# Shaping a minibinder against the LexA DNA-binding domain

The target is a LexA repressor DNA-binding domain-containing protein from Achromobacter, and the binder is a helical minibinder of 84 residues. Every structure and outcome here is computed, and none has been confirmed by experiment.

Target sequence: MAHAAQHQAPAAAPKRSTLPLTRRQHEILAFIEMSIKLCGIPPSRVEIAEAFGFRSPNAAEDHLKALHRKGAIDLVPGIARGIRLPSPPSPMWKQP

Starting design: MSSKEEKIEKEFLAKAARYLEGHFREPENPEDLIDEIIEAIRESGLSRKVKLRIVAPLVRALSNGEDDPERILREVIRDLEEER

Modelled complex:
Amino acid sequence: MAHAAQHQAPAAAPKRSTLPLTRRQHEILAFIEMSIKLCGIPPSRVEIAEAFGFRSPNAAEDHLKALHRKGAIDLVPGIARGIRLPSPPSPMWKQP
Amino acid sequence: MSSKEEKIEKEFLAKAARYLEGHFREPENPEDLIDEIIEAIRESGLSRKVKLRIVAPLVRALSNGEDDPERILREVIRDLEEER
Repeated sequence: MAHAAQHQAPAAAPKRSTLPLTRRQHEILAFIEMSIKLCGIPPSRVEIAEAFGFRSPNAAEDHLKALHRKGAIDLVPGIARGIRLPSPPSPMWKQP
Repeated sequence: MSSKEEKIEKEFLAKAARYLEGHFREPENPEDLIDEIIEAIRESGLSRKVKLRIVAPLVRALSNGEDDPERILREVIRDLEEER
């Protein structure tokens, strides 16, 4: 039997967003990136909910968990602004 | 939200819109105008709440594929004035 479990690191590291994001998920991610760039800190769940018209911060949390599952962000448990980008932010608006 | 808070917020958003219009009337480098918009917001002295209010419509315009800075600015200003 082959040693499938003895793989080396993948030949190409996945990009920050390796799974397809919905349009809304791209918007939330860009909002997070710009909040950090403009203000030096990530937005809170309340701020995300207000920006996107979500009913509650829990709805914003659900979107953040979905972004986390897709590998677009990291979440720090127990920290209200505990959102981290997996690599340095790349301005989406500078792509050719 | 009280009507006094809404009036104060609308006044701040109107000031932000006028600042952006005056700042970008004739940009020195049109290719970098989106960078200039972001830097102008950062330097503006606007509160965090107002900055985030501007960012949401800016992100929406960019996500729609709009790349004309003047149209982006007008869409942001219109959204701020129509505030809900």

The binder meets the target with its second and third helices. On helix 2, Ile34, Ile38 and Ile41 cover a patch formed by target Met34, Leu38 and Trp93, while Asp35 pairs with target Lys94. Helix 3 lays Leu52, Val55, Leu58 and Val59 around target Phe31 and Met34. At one end of that helix, binder Arg48 forms a salt bridge with target Glu47. At the other, binder Asn64 hydrogen-bonds to target Arg23.

Each round mutates the incumbent, meaning the best binder design so far, and is judged against it.

## Round 1: Glu9Asp/Ile34Val/Arg48Pro/Ile54Leu

Glu9Asp/Ile34Val/Arg48Pro/Ile54Leu is predicted to impair binding. The variant cannot be placed reliably, so its contacts are unknown. Binder positions 9 and 54 have no steady partner in the incumbent, whereas Ile34 rests on target Trp93. Proline at 48 cannot pair with target Glu47 and may disturb helix 3, which makes it a plausible culprit.

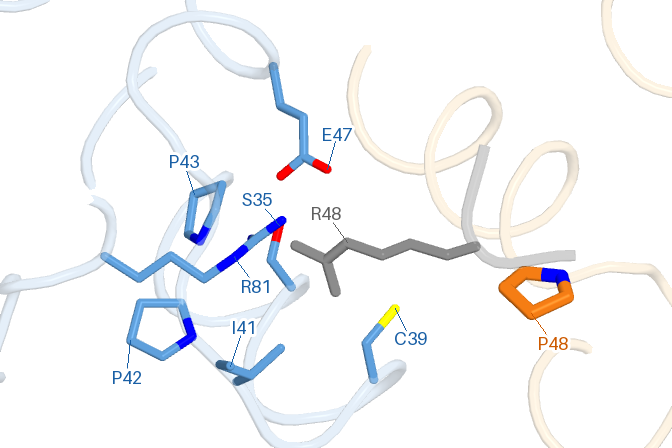
Arg48Pro near target Cys39, Ile41, Glu47 and Arg81, with the old side chain in gray, the new one in orange and target residues in blue. In every panel, a dashed line is a polar contact in that particular model; a bond that most other predictions lack is treated as absent in the text.

## Round 2: Ile41Met/Arg48Phe/Asn64Ser

If tested, Ile41Met/Arg48Phe/Asn64Ser is expected to come out behind the incumbent. Binder Met41 still meets target Leu38. Phe48 stays against target Cys39 and Ile41 but gives up the Glu47 salt bridge and a hydrogen bond to the Pro42 backbone. The shorter Ser64 only grazes target Arg23. Losing polar links at both ends of helix 3 may explain the decline, along with looser helix 2 packing.

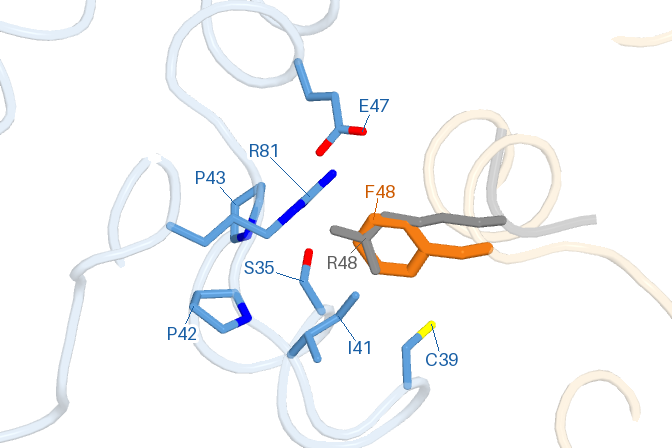
Arg48Phe beside target Cys39, Ile41, Pro42, Glu47 and Arg81.

## Round 3: Ile38Leu

Predicted affinity for Ile38Leu is improved. This helix 2 leucine touches the same target residues as the isoleucine: Met34, Lys37, Leu38 and Trp93. Farther away, binder Ser63 gains a hydrogen bond to target Arg23. Leucine branches farther from the backbone and generally suits helices better, so it may settle more comfortably into the patch. Ile38Leu is carried forward.

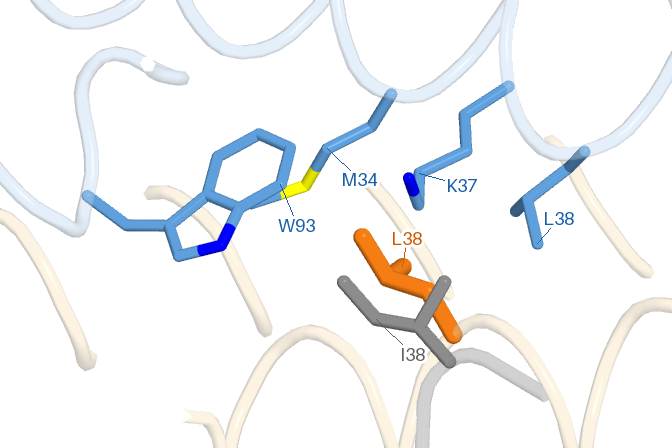
Ile38Leu among target Met34, Lys37, Leu38 and Trp93.

## Round 4: Asp35Glu/Val55Phe/Ala56Leu

Asp35Glu/Val55Phe/Ala56Leu sharply impairs modelled binding, and no dependable pose emerges. In the incumbent, Asp35 pairs with target Lys37 and Lys94, Val55 sits against target Phe31 and Met34, and Ala56 meets target Ala51. A phenyl ring at 55 could overcrowd the middle of the interface, though its effect is not isolated.

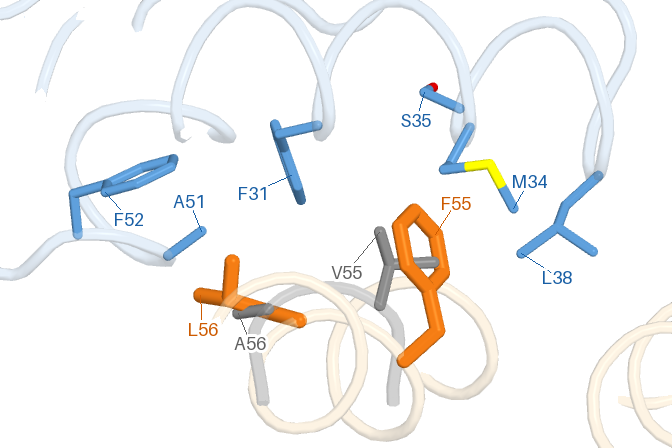
Val55Phe and Ala56Leu with target Phe31, Met34, Ala51 and Phe52.

## Round 5: Val55Leu/Leu58Phe/Val59Ser/Leu62Gln

Val55Leu/Leu58Phe/Val59Ser/Leu62Gln is expected to trail the incumbent. Along helix 3, Leu55 extends to target Leu38 and Phe58 keeps target Met34. However, Ser59 lets go of target Glu27 and Met34, and Gln62 only brushes target Trp93, where leucine packed. The polar replacements probably cover this greasy surface less well.

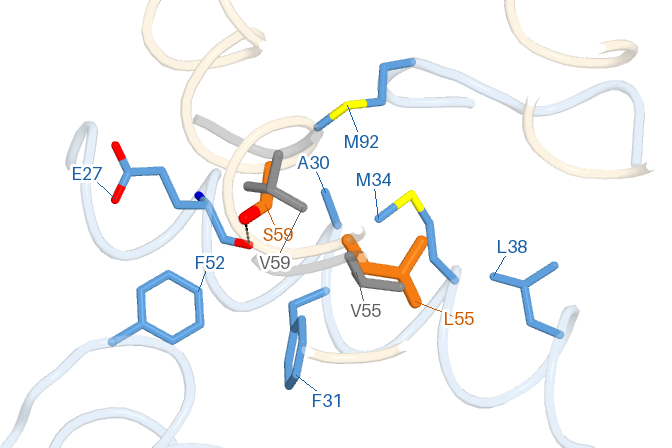
Val59Ser and Val55Leu with target Glu27, Ala30, Phe31, Met34 and Leu38.

## Round 6: Asp32Thr/Asp35Gln/Ile41Glu/Leu52Phe

Computed affinity for Asp32Thr/Asp35Gln/Ile41Glu/Leu52Phe is severely compromised, and the binder's placement is uncertain. Position 32 has no steady contact to lose, but the other mutations are all suspects. Gln35 removes the charge facing the target's lysines, Glu41 adds one where isoleucine met target Leu38, and Phe52 brings bulk to the spot between target Phe31, Ser35 and Glu47.

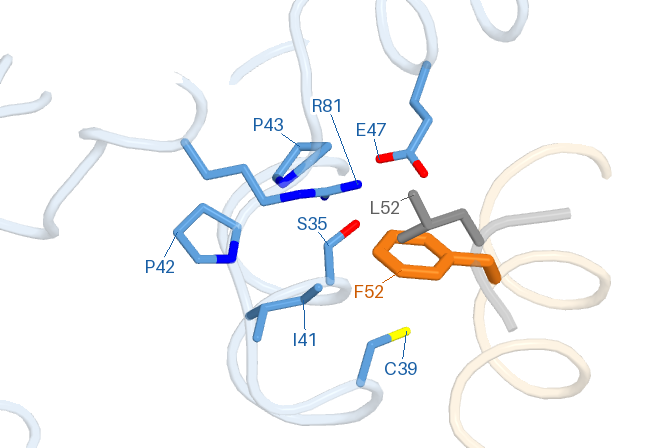
Leu52Phe near target Ser35, Cys39, Pro43 and Glu47.

## Round 7: Arg48His/Leu52Phe/Ala56Val

Arg48His/Leu52Phe/Ala56Val is predicted to weaken binding greatly, leaving no trustworthy complex to inspect. Histidine, shorter than arginine and mostly neutral, is unlikely to sustain the salt bridge to target Glu47. Val56 adds a branched side chain opposite target Ala51. Binder Phe52 again accompanies a large drop, suggesting that a ring fits poorly there.

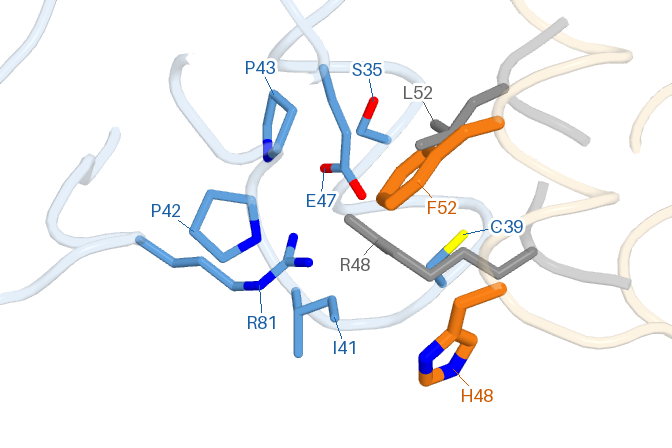
Leu52Phe and Arg48His with target Ser35, Cys39, Ile41 and Glu47.

## Round 8: Glu31Asp/Leu38Tyr/Arg48Met/Ser63Pro

If tested, Glu31Asp/Leu38Tyr/Arg48Met/Ser63Pro is expected to come out level with the incumbent. Asp31 loses a faint touch on target Lys94, and Tyr38 keeps target Met34 and Leu38 but drops Lys37 and Trp93. Met48 retains target Cys39 and Ile41 without the salt bridge, while Pro63 forfeits hydrogen bonds to target Arg23 and Glu27.

New packing of binder Ala56 on target Phe31, and of binder Arg60 on target Phe52, may compensate, though the contacts do not fully explain the tie. The incumbent stays.

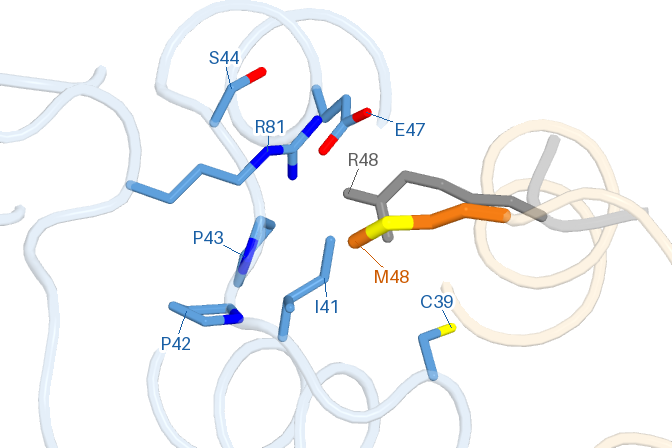
Arg48Met beside target Cys39, Ile41, Glu47 and Arg81.

## Round 9: Glu31Phe/Leu58Val/Val59Ile

Predicted affinity for Glu31Phe/Leu58Val/Val59Ile is reduced. The new helix 2 phenylalanine lies against target Trp93 and Lys94, and Ile59 keeps all of valine's partners. The visible loss is at binder position 58, where valine scarcely reaches target Met34, so leucine's length may matter.

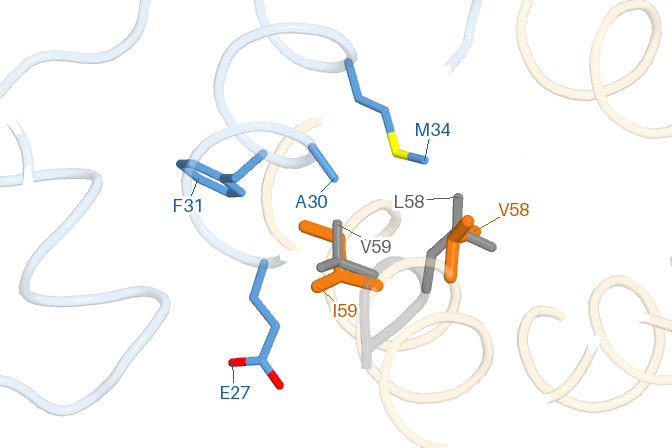
Val59Ile and Leu58Val facing target Glu27, Ala30, Phe31 and Met34.

## Round 10: Asp35Glu/Leu52Thr/Leu62Lys

Asp35Glu/Leu52Thr/Leu62Lys impairs computed binding. Glu35 keeps the salt bridge to target Lys37 but loses the one to Lys94 and a hydrogen bond to Trp93, a sign that length matters alongside charge. Thr52 retains target Glu47 but leaves Phe31 and Ser35, while Lys62 still leans on target Trp93. The losses at either 35 or 52 could be responsible.

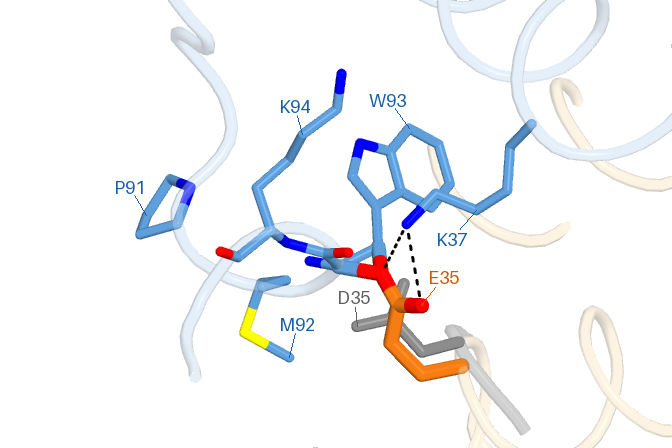
Asp35Glu near target Lys37, Trp93 and Lys94.

## Round 11: Ile34Met/Lys51Ile/Val55Thr/Ser63Tyr

Ile34Met/Lys51Ile/Val55Thr/Ser63Tyr is expected to fall behind the incumbent. Binder positions 34 and 55 keep their partners, and Ile51 touches target Leu38 as well as Cys39. Tyr63 trades serine's hydrogen bonds to target Arg23 and Glu27 for packing against His26 and Met92. That exchange may be costly, as may placing threonine's hydroxyl beside target Phe31 and Met34.

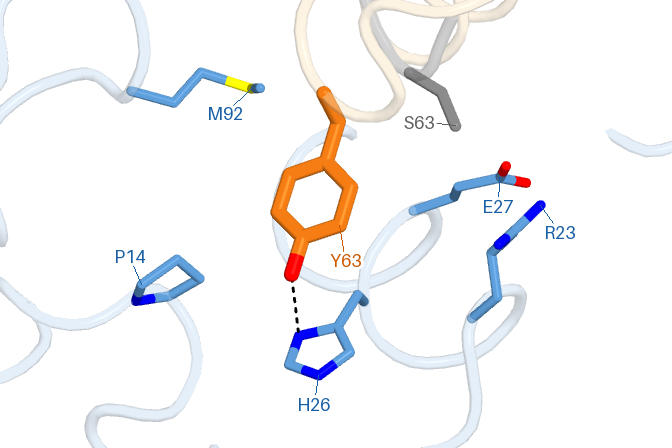
Ser63Tyr with target Arg23, His26, Glu27 and Met92.

## Round 12: Arg42Trp/Leu58Gln/Ser63Asp

Modelled affinity for Arg42Trp/Leu58Gln/Ser63Asp is much lower. With no convincing pose, only the old contacts offer clues. Trp42 could crowd target Leu38, Gln58 presents a polar group to target Met34, and Asp63 may repel target Glu27, one of serine's hydrogen-bond partners.

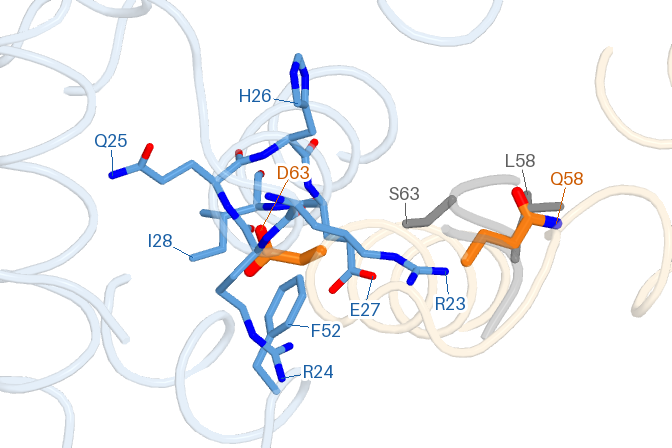
Ser63Asp and Leu58Gln, with the variant laid onto the incumbent's pose, near target Arg23, His26 and Glu27.

## Round 13: Ile34Val/Val55Glu/Val59Ala/Ser63Gln

Ile34Val/Val55Glu/Val59Ala/Ser63Gln is predicted to damage binding badly, and the variant's position is unresolved. In the incumbent's arrangement, Glu55 would bury a charge against target Phe31 and Met34, which is usually expensive. Val34 and Ala59 also remove hydrophobic bulk, and Gln63 may not reproduce serine's hydrogen bonds.

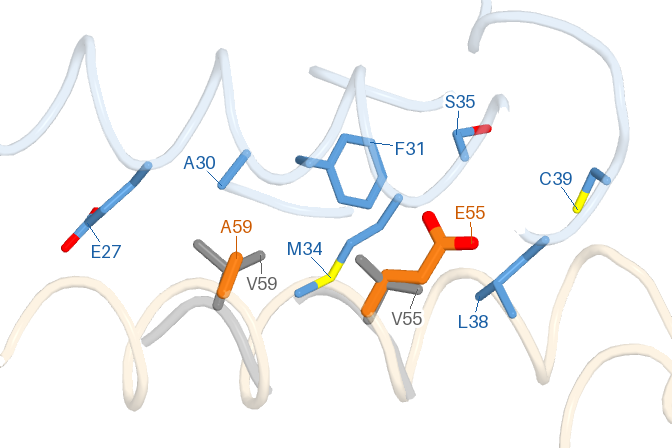
Val55Glu and Val59Ala with target Glu27, Ala30, Phe31 and Met34.

## Round 14: Leu52Gln

If tested, Leu52Gln is expected to finish behind the incumbent. Glutamine hydrogen-bonds to target Ser35 and touches Cys39 and Glu47, but loses leucine's contact with Phe31. Binder Ser63 also loses its bond to target Arg23. This single mutation suggests that nonpolar packing at 52 is worth more than a new hydrogen bond.

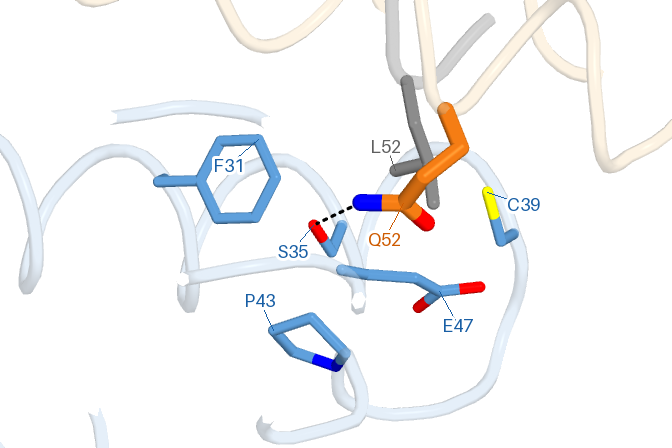
Leu52Gln among target Phe31, Ser35, Cys39 and Glu47.

## Round 15: Glu39Asp/Ala56Met/Val59Ile

Computed affinity for Glu39Asp/Ala56Met/Val59Ile is improved. On helix 2, Asp39 forms a salt bridge with target Lys37, where glutamate had no steady partner. On helix 3, the long, flexible Met56 reaches beyond target Ala51 to Phe31 and Phe52, while Ile59 keeps valine's contacts. These additions appear to outweigh a lost hydrogen bond between binder Asn64 and target Arg23. The mutations are carried forward together.

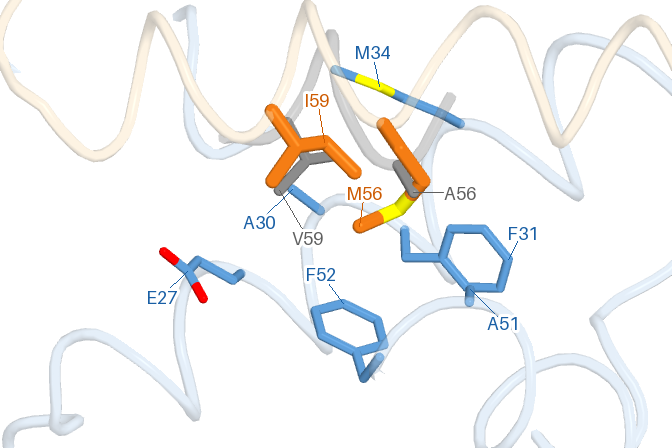
Val59Ile and Ala56Met with target Phe31, Met34, Ala51 and Phe52.

## Round 16: Glu31Ala

Glu31Ala leaves predicted binding about where it is. The helix 2 glutamate only skims target Lys94, and alanine makes no lasting contact, so this edge position seems to contribute little. The incumbent keeps Glu31.

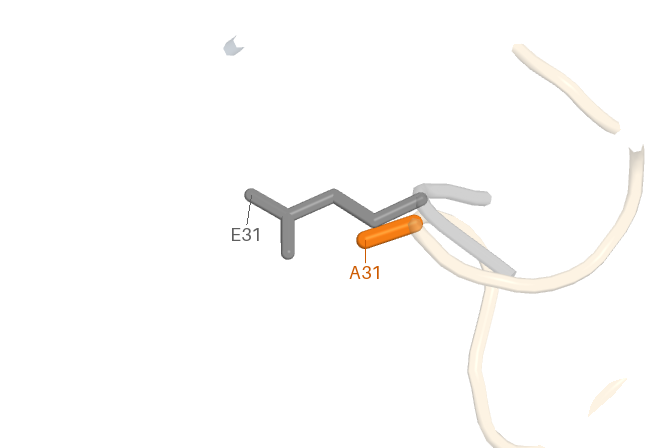
Glu31Ala, with no target residue close enough to be drawn.

## Round 17: Arg48Tyr/Lys51Trp/Leu58Val/Leu62Ile

Arg48Tyr/Lys51Trp/Leu58Val/Leu62Ile is expected to land far behind the incumbent, and it yields no reliable pose. Tyr48 gives up the charge that pairs with target Glu47, and Trp51 may be too large beside target Leu38 and Cys39. Val58 again shortens the reach toward target Met34, while Ile62 replaces a leucine that is only lightly engaged.

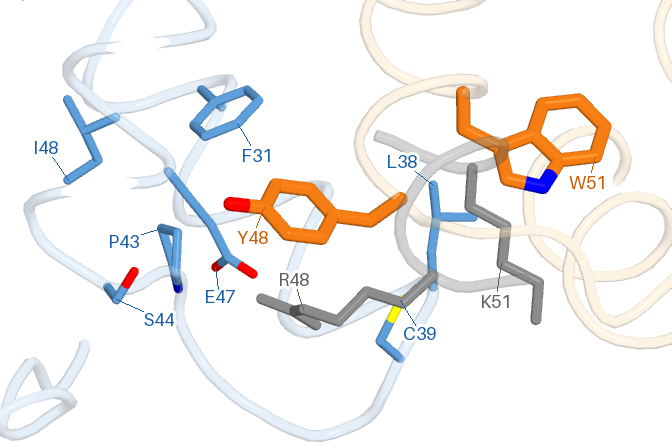
Arg48Tyr and Lys51Trp, with the variant laid onto the incumbent's pose, near target Leu38, Cys39 and Glu47.

## Round 18: Phe12Ala/Glu36Gly/Arg42Ala/Val55Ala

Predicted affinity for Phe12Ala/Glu36Gly/Arg42Ala/Val55Ala is higher. Binder positions 12 and 36 make no steady target contact before or after. Ala42 still touches target Leu38 while removing a positive charge near target Lys37. Ala55 keeps target Met34 but releases Phe31.

Elsewhere, binder Lys51 gains a hydrogen bond to the backbone of target Leu38, Leu62 settles against target Trp93, and Asn64 regains target Arg23. Less repulsion and less bulk may let the helices seat better, though no single mutation can take the credit. The whole set is kept.

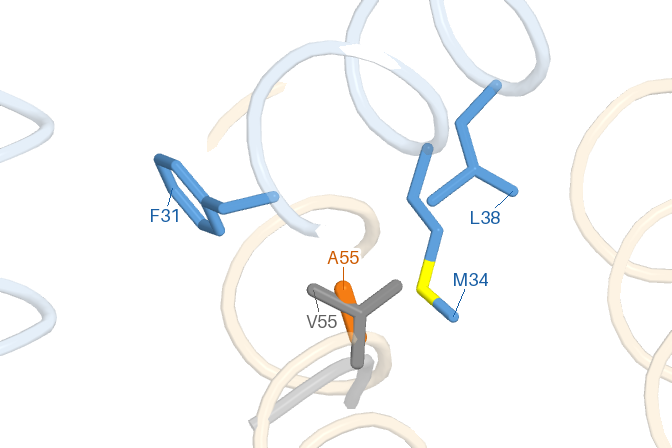
Val55Ala beside target Phe31, Met34 and Leu38.

## The resulting design

The round 18 design is the best overall. It is predicted to bind far better than the start, with a confidently modelled interface, and carries Phe12Ala/Glu36Gly/Ile38Leu/Glu39Asp/Arg42Ala/Val55Ala/Ala56Met/Val59Ile.

Final sequence: MSSKEEKIEKEALAKAARYLEGHFREPENPEDLIDGILDAIAESGLSRKVKLRIAMPLIRALSNGEDDPERILREVIRDLEEER

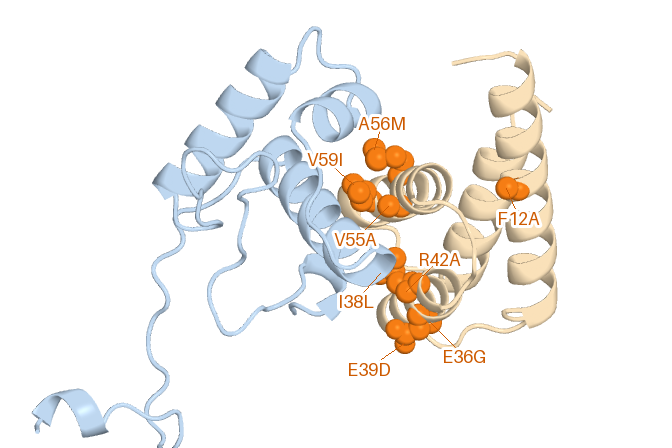
The whole final complex, with the target in pale blue, the binder in pale orange and side chains that differ from the start as orange spheres.

## What this target wants

The predictions favor a nonpolar, mostly aliphatic face over target Phe31, Met34, Leu38 and Trp93. Single mutations give the clearest evidence: leucine beats isoleucine at binder position 38 and glutamine at 52. Binder Ile34, Ile41, Leu58, Ile59 and Leu62 complete that face. Combined mutations point to a small nonpolar residue at 55 and to methionine at 56, where leucine and valine appear only in losing variants.

Around the rim, the predictions favor complementary polar groups: aspartates at binder positions 35 and 39 for target Lys94 and Lys37, a small neutral residue at 42, and Ser63 and Asn64 near target Arg23. Binder Lys51 bonds to the target backbone, and Arg48 suits target Glu47, although one variant with Met48 and Pro63 holds level.

The choices to avoid, inferred mostly from combined mutations, are aromatic rings at binder positions 48, 52 and 55, polar or charged groups at 52, 55, 58 and 59, shorter side chains at 58 and 59, and a negative charge beside target Glu27.